# Designing a minibinder for a DUF4174 protein

A tryptophan, bearing the largest aromatic side chain, lies in a loop on the target, a DUF4174 domain-containing protein from Pseudobacteriovorax antillogorgiicola. The sequence shown may be just one domain of that protein.

Target sequence: MGPINFIANRAGLVKQGIDGGIMKIQWLLTISALGCLASVGQGKDLSSPLQKHQWQDRVIVIHHGGLKAPWLQSQWQSLQNKALENKDRHLVIYYCPEKSQECQVTTRDGKTRSAKLSAVLQEQLRLKQPSITLIGKDGGIKLQKHDFVKPEAVYTLIDGMPMRQQEMGR

Starting binder, 64 residues: NSQDEEIEKLLKKLIKRFMKLRKEYQKNYHDEKIRKEMFEVAKQIKALIKKGPKFSKYYDAIKD

Folding the sequences together gives this model.
């Protein structure tokens, strides 16, 4: 008996007459206009700057979470030694060891450059203590730990994921 | 009911489109146009899934 029911009814309006529902952005923009809640964006969609990785890369974020933790550097180095395994799994790795928004990112090709993680994204990923976070291609958090994780354990987890199995021809 | 059947029909079309885009993207995985279309199709799929708990099974098609 709550107000939530009317929102669901609104979202339901857009399906009528819809063979062309996937006909392109035009029709789908009409759906979006009707359903102001349809694209909540909070589920598994990544926000900037990580949005560019969604549907392309799996992302590892090694982050200070407001506290100094020496294991973060060991974690970073452990993954840097696994360039071929990371490339094969489409991994991009952010290393954010210091209290700032500045990070290093290692792209699939093993090259490392500067990057930033905004405070909004730190909140979305719940980066409130030192952590390693694995984000799938769907933008979902698949693993978040607060201590060193062996790279082999990360790879085993990824190898069980649906899109990874399709990539391997399984 | 017929609304649920319409939603499932649309979900199946969108999922088929998403899978095609994903295969094409694997061949050209720096093509930003394909990735953006995948993002938009996936967003539409998620919006339809939210219309009822019986549709949650369709999330597996776009889940990593």
């Amino acid at each position: 008996m709550g107000p939530i029911n009317f929102i669901a009814n609104r979202a339901g309006l857009v399906k009528q007459g819809i063979d062309g529902g996937i006909m392109k952005i035009q029709w789908l923009l009409t759906i979006s206009a009707l359903g102001c809640l349809a694209s909540v964006g909070q589920g598994k969609d990544l926000s900037s700057p990580l949005q560019k990785h969604q549907w392309q890369d799996r992302v590892i974020v090694i982050h200070h979470g407001g506290l100094k933790a020496p294991w973060l550097q060991s974690q970073w180095q452990s993954l840097q030694n696994k360039a071929l395994e990371n490339k094969d799994r489409h991994l991009v790795i952010y290393y954010c060891p210091e209290k700032s928004q500045e990070c290093q990112v290692t792209t699939r090709d093993g090259k490392t450059r500067s990057a930033k993680l905004s405070a909004v994204l730190q909140e979305q990923l719940r980066l409130k203590q030192p952590s390693i976070t694995l984000i799938g291609k769907d933008g979902g958090i698949k693993l978040q730990k607060h201590d060193f994780v062996k790279p082999e354990a990360v790879y085993t987890l990824i190898d069980g994921m649906p899109m990874r199995q399709q990539e391997m021809g399984r | 009911n017929s609304q649920d059947e319409e939603i499932e029909k649309l979900l199946k079309k969108l999922i088929k489109r998403f899978m095609k885009l994903r295969k094409e993207y694997q061949k050209n995985y720096h093509d930003e146009k394909i990735r953006k279309e995948m993002f938009e199709v996936a967003k539409q799929i998620k919006a339809l899934i939210k219309k009822g708990p019986k549709f949650s099974k369709y999330y597996d098609a776009i889940k990593d």

All structures here are models, and the effect of each change on binding is calculated, not measured.

The tryptophan is target W55, and at the start binder F18, Y25, M38, F39 and A42 rest against it. The binder's terminal residue, D64, lies by target R58 and the loop containing K137. Each candidate carries mutations in the binder and is compared with the reference, the best design so far, which it replaces only if it ranks higher.

## The rim of the interface

What does L10R+Y29H do to the starting design?

Prediction: The pair is expected to reduce affinity. In helix 1, binder L10 lies against target I18, whereas arginine finds no lasting partner. In the following loop, Y29 only grazes target Q56 and R108, and histidine hydrogen-bonds to R108. The lost nonpolar contact may outweigh the new bond, but the binder also shifts, and the two mutations cannot be separated.

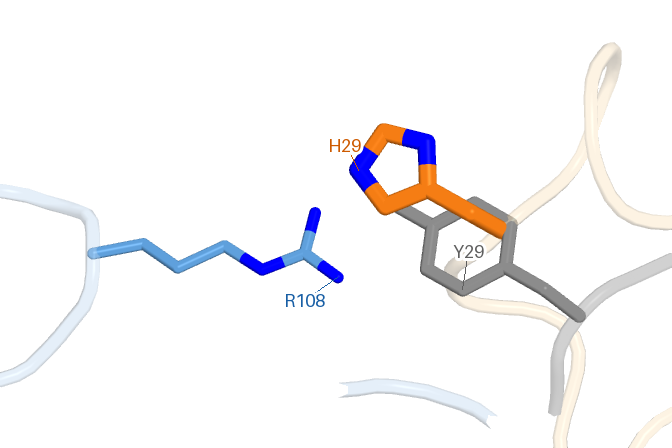
Y29H beside target R108, with the old side chain gray, the new one orange and target residues blue. Dashes in these pictures mark polar contacts in a single prediction; some don't hold up in repeat predictions, and the text doesn't count them.

How does R22L+Q44I fare?

Prediction: The calculation disfavors it. Binder R22, in helix 1, hydrogen-bonds to target Q166 and forms a salt bridge with E167, though it sits near the like-charged K137. Leucine keeps only the packing on target M163. In helix 2, Q44I gives up a contact with target L28, and binder D64 loses its bond to the M163 backbone. Any of these losses could contribute.

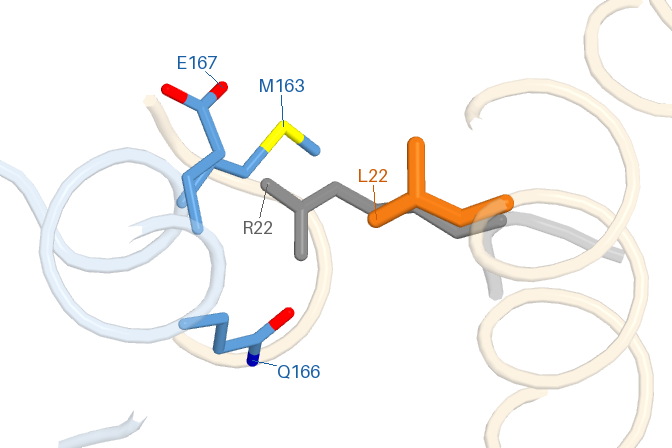
R22L with target M163, Q166 and E167.

What follows from K51H+K63L?

Prediction: Binding is predicted to weaken. Binder position 51, in helix 2, makes no consistent contact with either side chain. In the tail, leucine settles on target P162, which K63 merely brushes. That is a reasonable nonpolar match, but the binder moves and its D64 again loses the bond to the target M163 backbone, perhaps cancelling the gain.

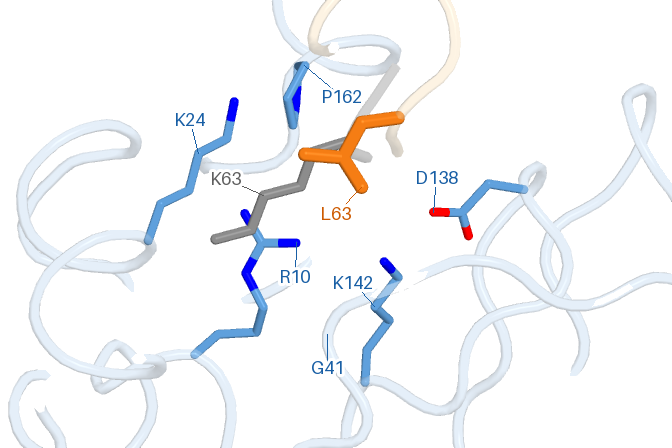
K63L with nearby target residues, including D138, K142 and P162.

## The helical faces

What is the effect of Q26D+D60R?

Prediction: These mutations are predicted to improve binding, and the candidate becomes the reference. Neither original residue holds a steady contact. D26, in helix 1, now just reaches target Q56, while R60, in helix 3, packs on target P162. Arginine's long side chain can cover a proline ring that aspartate may be too short to reach. Binder H30 also gains a hydrogen bond to target D57 as the pose adjusts, so the benefit may be partly indirect.

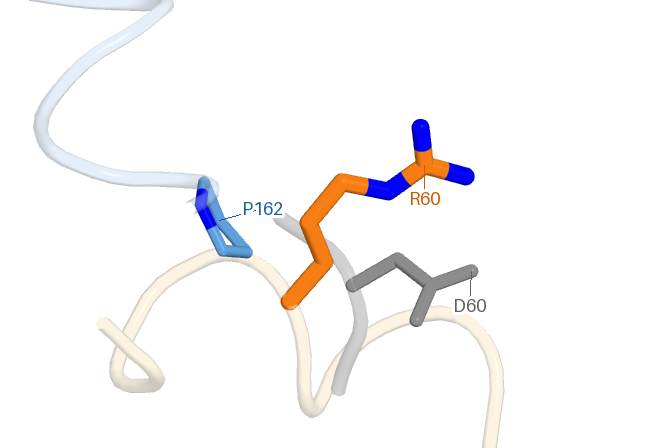
D60R with target P162.

How does K50A+I62L compare?

Prediction: It is expected to impair binding. In helix 2, alanine drops the faint contacts of K50 with target V40 and G41. In helix 3, L62 leans on target W55, which I62 hardly touches. However, binder F18 leaves target M163, and binder Y25 loses both W55 and its bond to the target K52 backbone. The new contact seems to come at the expense of established ones.

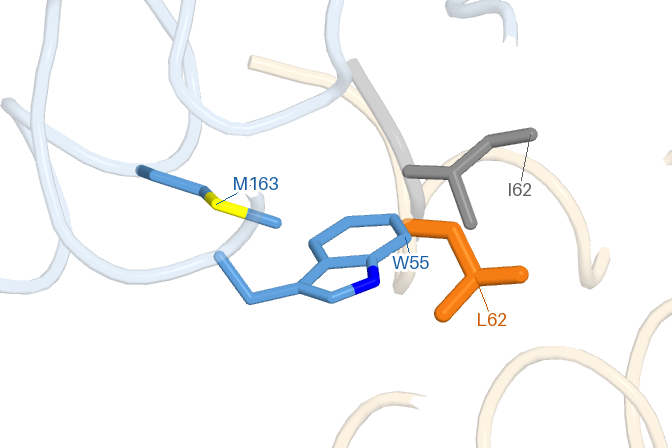
I62L with target W55 and M163.

What happens with F39I+K43R, both in helix 2?

Prediction: Binding is predicted to stay about the same, so the reference stands. Binder F39 spans target D45, Q54 and W55, while the smaller isoleucine keeps only W55. Position 43 has no steady partner either way. Binder R35 gains bonds to the target backbone at Q51 and Q54, and binder Y25 trades its K52 bond for one to Q56. Binder R22 moves away from both the attractive E167 and the repulsive K137. These changes may roughly cancel.

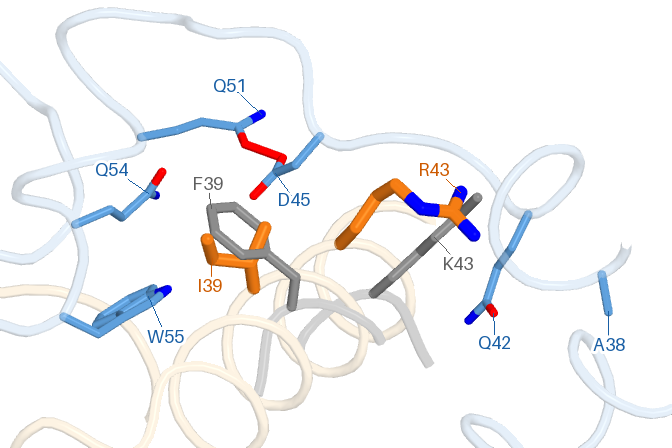
F39I+K43R with nearby target residues, including D45, Q54 and W55.

## The binder's tail and helix 2

What does K63I+D64V do?

Prediction: It is expected to reduce affinity sharply, and no reliable bound arrangement emerges. In the reference, binder K63 lies on target P162 near the like-charged K142. Binder D64 forms a salt bridge with target R58, hydrogen-bonds to the backbone of K137 and M163, and nestles against G136, D138 and M161. Valine's side chain offers neither charge nor hydrogen bonds, a likely cause, although position 63 changes too.

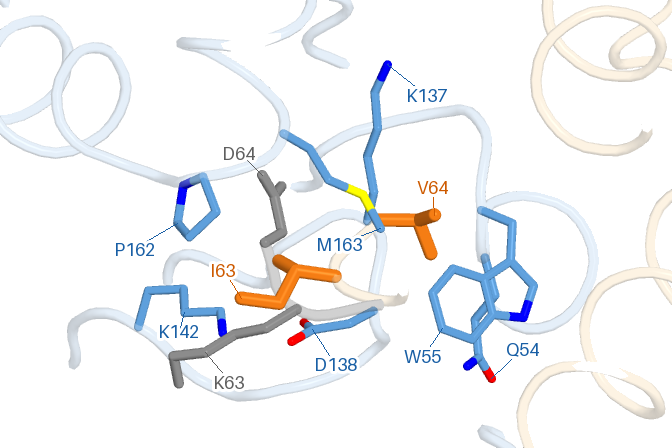
K63I+D64V laid onto the reference pose, with target residues including K137, D138, P162 and M163.

And R35N+D64F?

Prediction: The calculation strongly disfavors this pair. Binder R35, in helix 2, lies along target Q51 and K52 in the reference, and asparagine has less reach. Phenylalanine puts a bulky nonpolar ring where a carboxylate meets target R58. The model cannot place this binder with confidence, so these explanations rest on the old contacts alone.

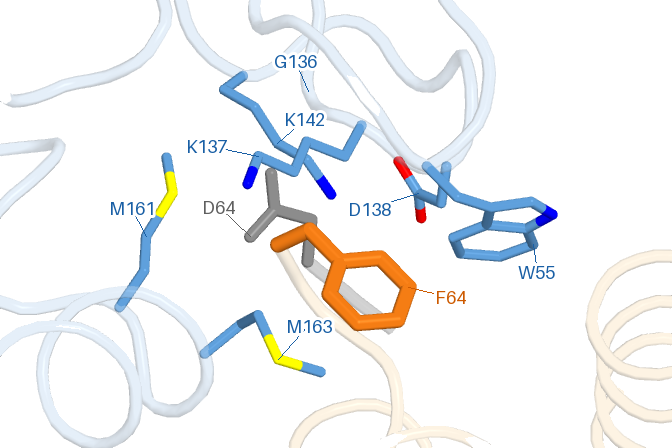
D64F with target residues including W55, K137, D138 and M163.

How does F18T+D64S perform?

Prediction: Binding is predicted to diminish greatly, again without a dependable pose. Threonine removes the helix 1 ring that covers target W55 and M163. Serine can form hydrogen bonds, but lacks aspartate's charge for pairing with target R58. Either loss could be serious.

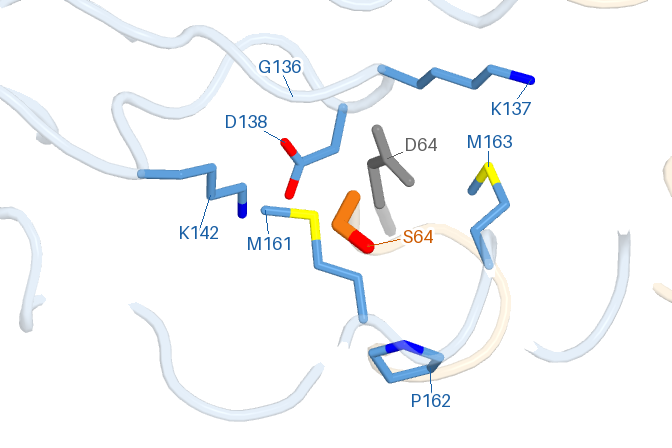
D64S with target residues including G136, K137, D138 and M163.

What comes of R35T+K63V?

Prediction: The pair is predicted to weaken binding considerably. T35 gives up arginine's packing on target Q51 and K52 for a hydrogen bond to Q56. V63 exchanges packing on target P162 for a backbone bond with M163. The binder shifts, and its D26 gains a salt bridge with target R108, among other new contacts. Meanwhile binder Y25 loses its hold on target K52, W55 and the Q56 backbone, which may matter more than the gains.

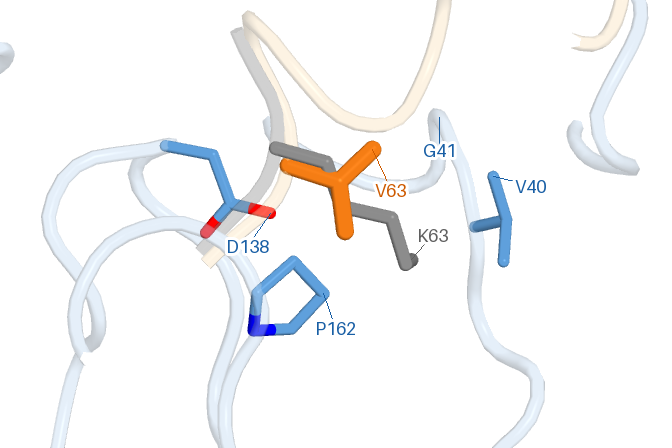
K63V, with the old binder laid onto the new pose and target V40, G41, D138 and P162 drawn.

What is the result of A42L+R60K?

Prediction: Affinity is expected to fall. Binder position 42 touches target W55 as either alanine or leucine, while K60 loses arginine's contact with target P162 despite keeping its charge. Binder F18 also leaves target M163, and binder R22 loses its salt bridge with E167. The larger leucine may nudge the binder aside, or the lysine may be responsible.

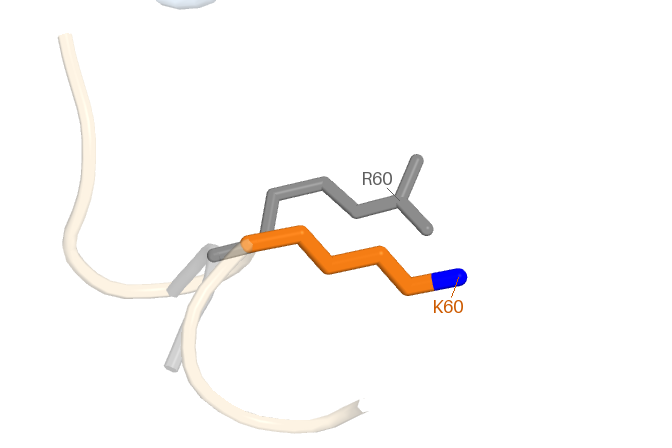
R60K, with the old binder laid onto the new pose and no target residue close enough to draw.

Where does Q44R+D64L rank?

Prediction: It is predicted to impair binding severely, with no convincing complex. Binder Q44 has no steady contact in this reference, which directs suspicion toward D64L. Leucine resembles aspartate in shape, but its side chain cannot pair with target R58 or bond to the K137 backbone.

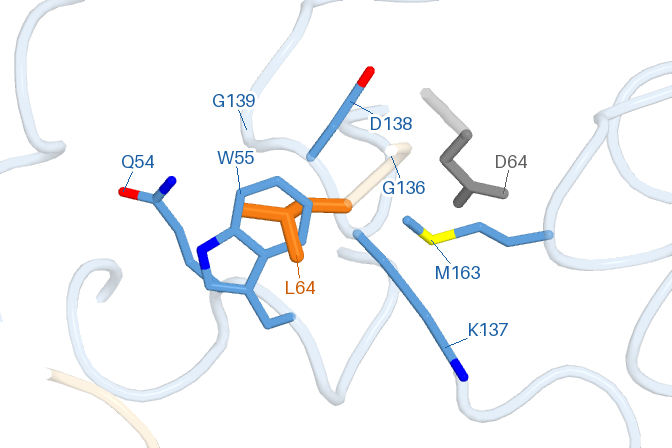
D64L laid onto the reference pose, with target residues including G136, K137, D138 and M163.

## Helix 1, its loop and the tryptophan patch

What does R22M+Y25L+H30G+K63I do?

Prediction: This combination is predicted to boost binding and becomes the reference. M22 packs on target Q166, giving up arginine's polar bonds but also its repulsion with K137. L25 keeps only tyrosine's packing on target Q56. G30 retains the backbone bond to Q56 while shedding histidine's contacts with target K52 and D57. I63 stays on target P162, removes the like charge near K142 and adds a backbone bond with M163.

Elsewhere, binder M19 reaches target Q166 and binder R35 engages Q54 and the Q51 backbone, while D64 loses some contacts, including its M163 bond. Relief of charge repulsion may help, but no mutation earns the credit alone, and R22L, K63L and K63V also remove those charges in candidates that rank lower. The acceptance of K63I here does point to D64V as the problem in their earlier pairing.

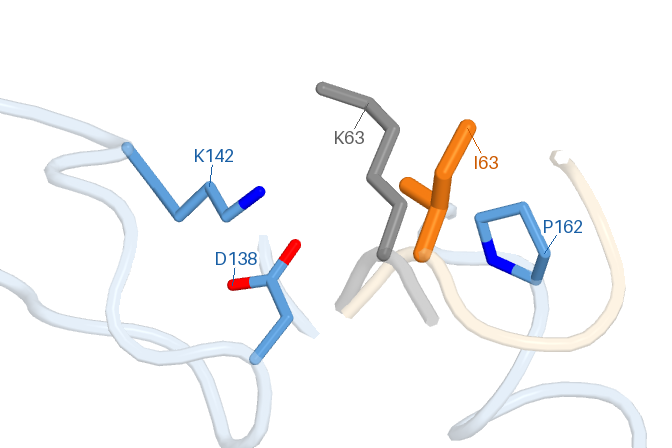
K63I with target D138, K142 and P162.

How does M19Y+F39I fare?

Prediction: It is expected to enhance affinity, and both mutations enter the reference. Y19, in helix 1, keeps methionine's contact with target Q166 and offers it a broad, flat ring. I39 again holds only target W55. Binder M22 now also covers target M163 and E167, while binder I62 leaves W55. Since F39I appeared earlier in a neutral pair, tyrosine may drive the gain, but the backgrounds differ.

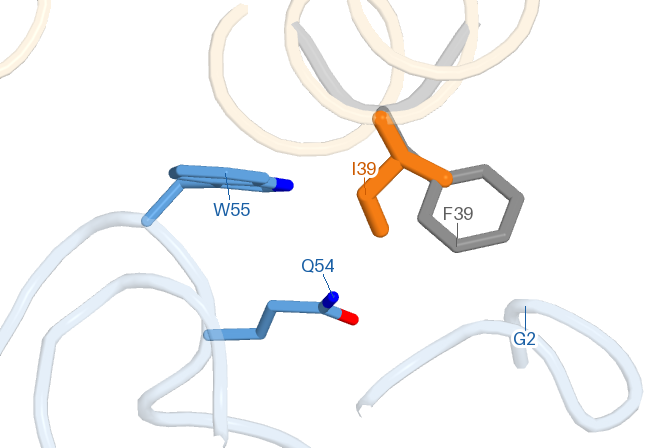
F39I, with the old binder laid onto the new pose and target G2, Q54 and W55 drawn.

What is the effect of G30T+M38W?

Prediction: The calculation disfavors it by a wide margin. In helix 2, W38 keeps methionine's contact with target W55 and adds M163. In the loop, however, T30 loses the backbone bond to target Q56, binder L25 leaves Q56, and binder Y29 leaves D57. Branched threonine may distort the loop, or the bulky tryptophan may lever it away.

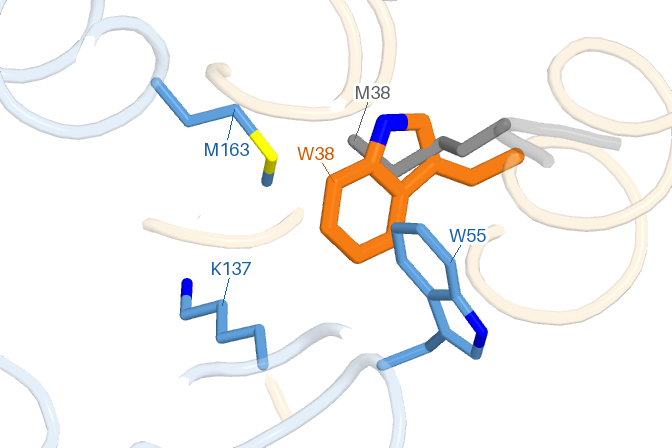
M38W with target W55, K137 and M163.

What happens with F18Y+Y19Q+D31E+D64Q?

Prediction: Binding is predicted to weaken drastically, and no trustworthy pose is found. F18Y adds a hydroxyl to the ring lying on target W55 and M163, Y19Q removes the ring on Q166, and D31E lengthens a loop residue that only skims Q56. D64Q gives up the side-chain charge that pairs with target R58. This fits the other replacements of D64, though any of the accompanying mutations may contribute.

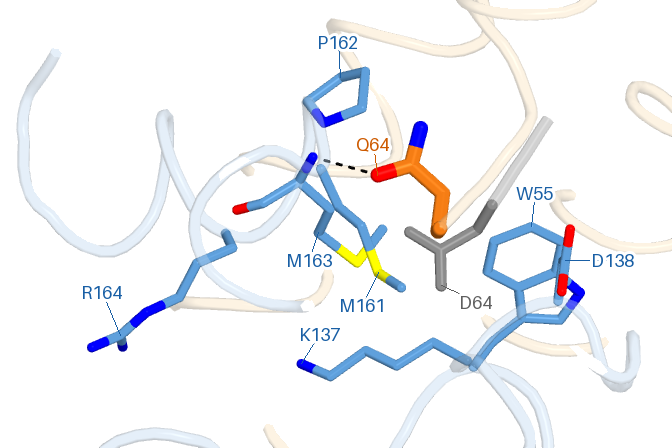
D64Q with target residues including W55, K137, D138 and M163.

## What the target wants

The best design carries M19Y+R22M+Y25L+Q26D+H30G+F39I+D60R+K63I. It ranks far above the start, and its modelled interface is confident.

Final binder: NSQDEEIEKLLKKLIKRFYKLMKELDKNYGDEKIRKEMIEVAKQIKALIKKGPKFSKYYRAIID

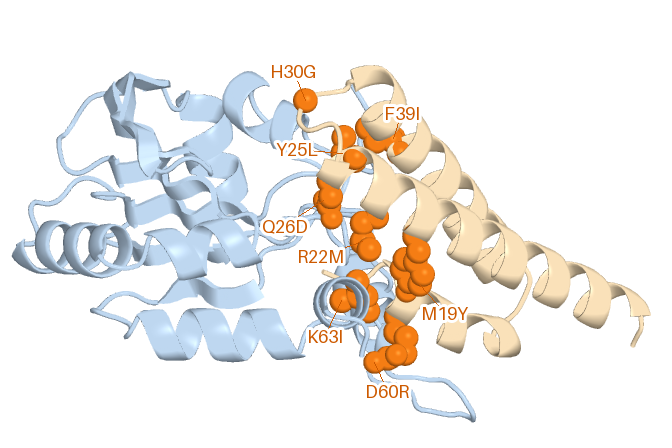
The final complex, with the target pale blue, the binder pale orange and side chains that differ from the start as orange spheres.

The predictions most clearly favor aspartate at binder position 64, paired with target R58 and bonded to the K137 backbone. Every candidate replacing it, whether with a nonpolar or a neutral polar residue, loses a credible pose, although each also carries other mutations.

Around target W55, they favor nonpolar side chains: binder F18, M38, I39 and A42. Along target P162 to E167, they favor packing from binder Y19, M22, R60 and I63. Nonpolar character alone seems insufficient, since candidates with leucine at 22, or leucine or valine at 63, rank lower.

At target Q51 to D57, the favored design uses the long binder R35 to bond to the backbone, L25 to pack on Q56, Y29 to hydrogen-bond to D57, and the G30 backbone to hold Q56.

The calculations advise against removing the acid at binder position 64 and, more tentatively, against shortening R35, replacing F18, branching position 30 or adding bulk at 38 and 42. A new contact is often not enough when the binder shifts and gives up others.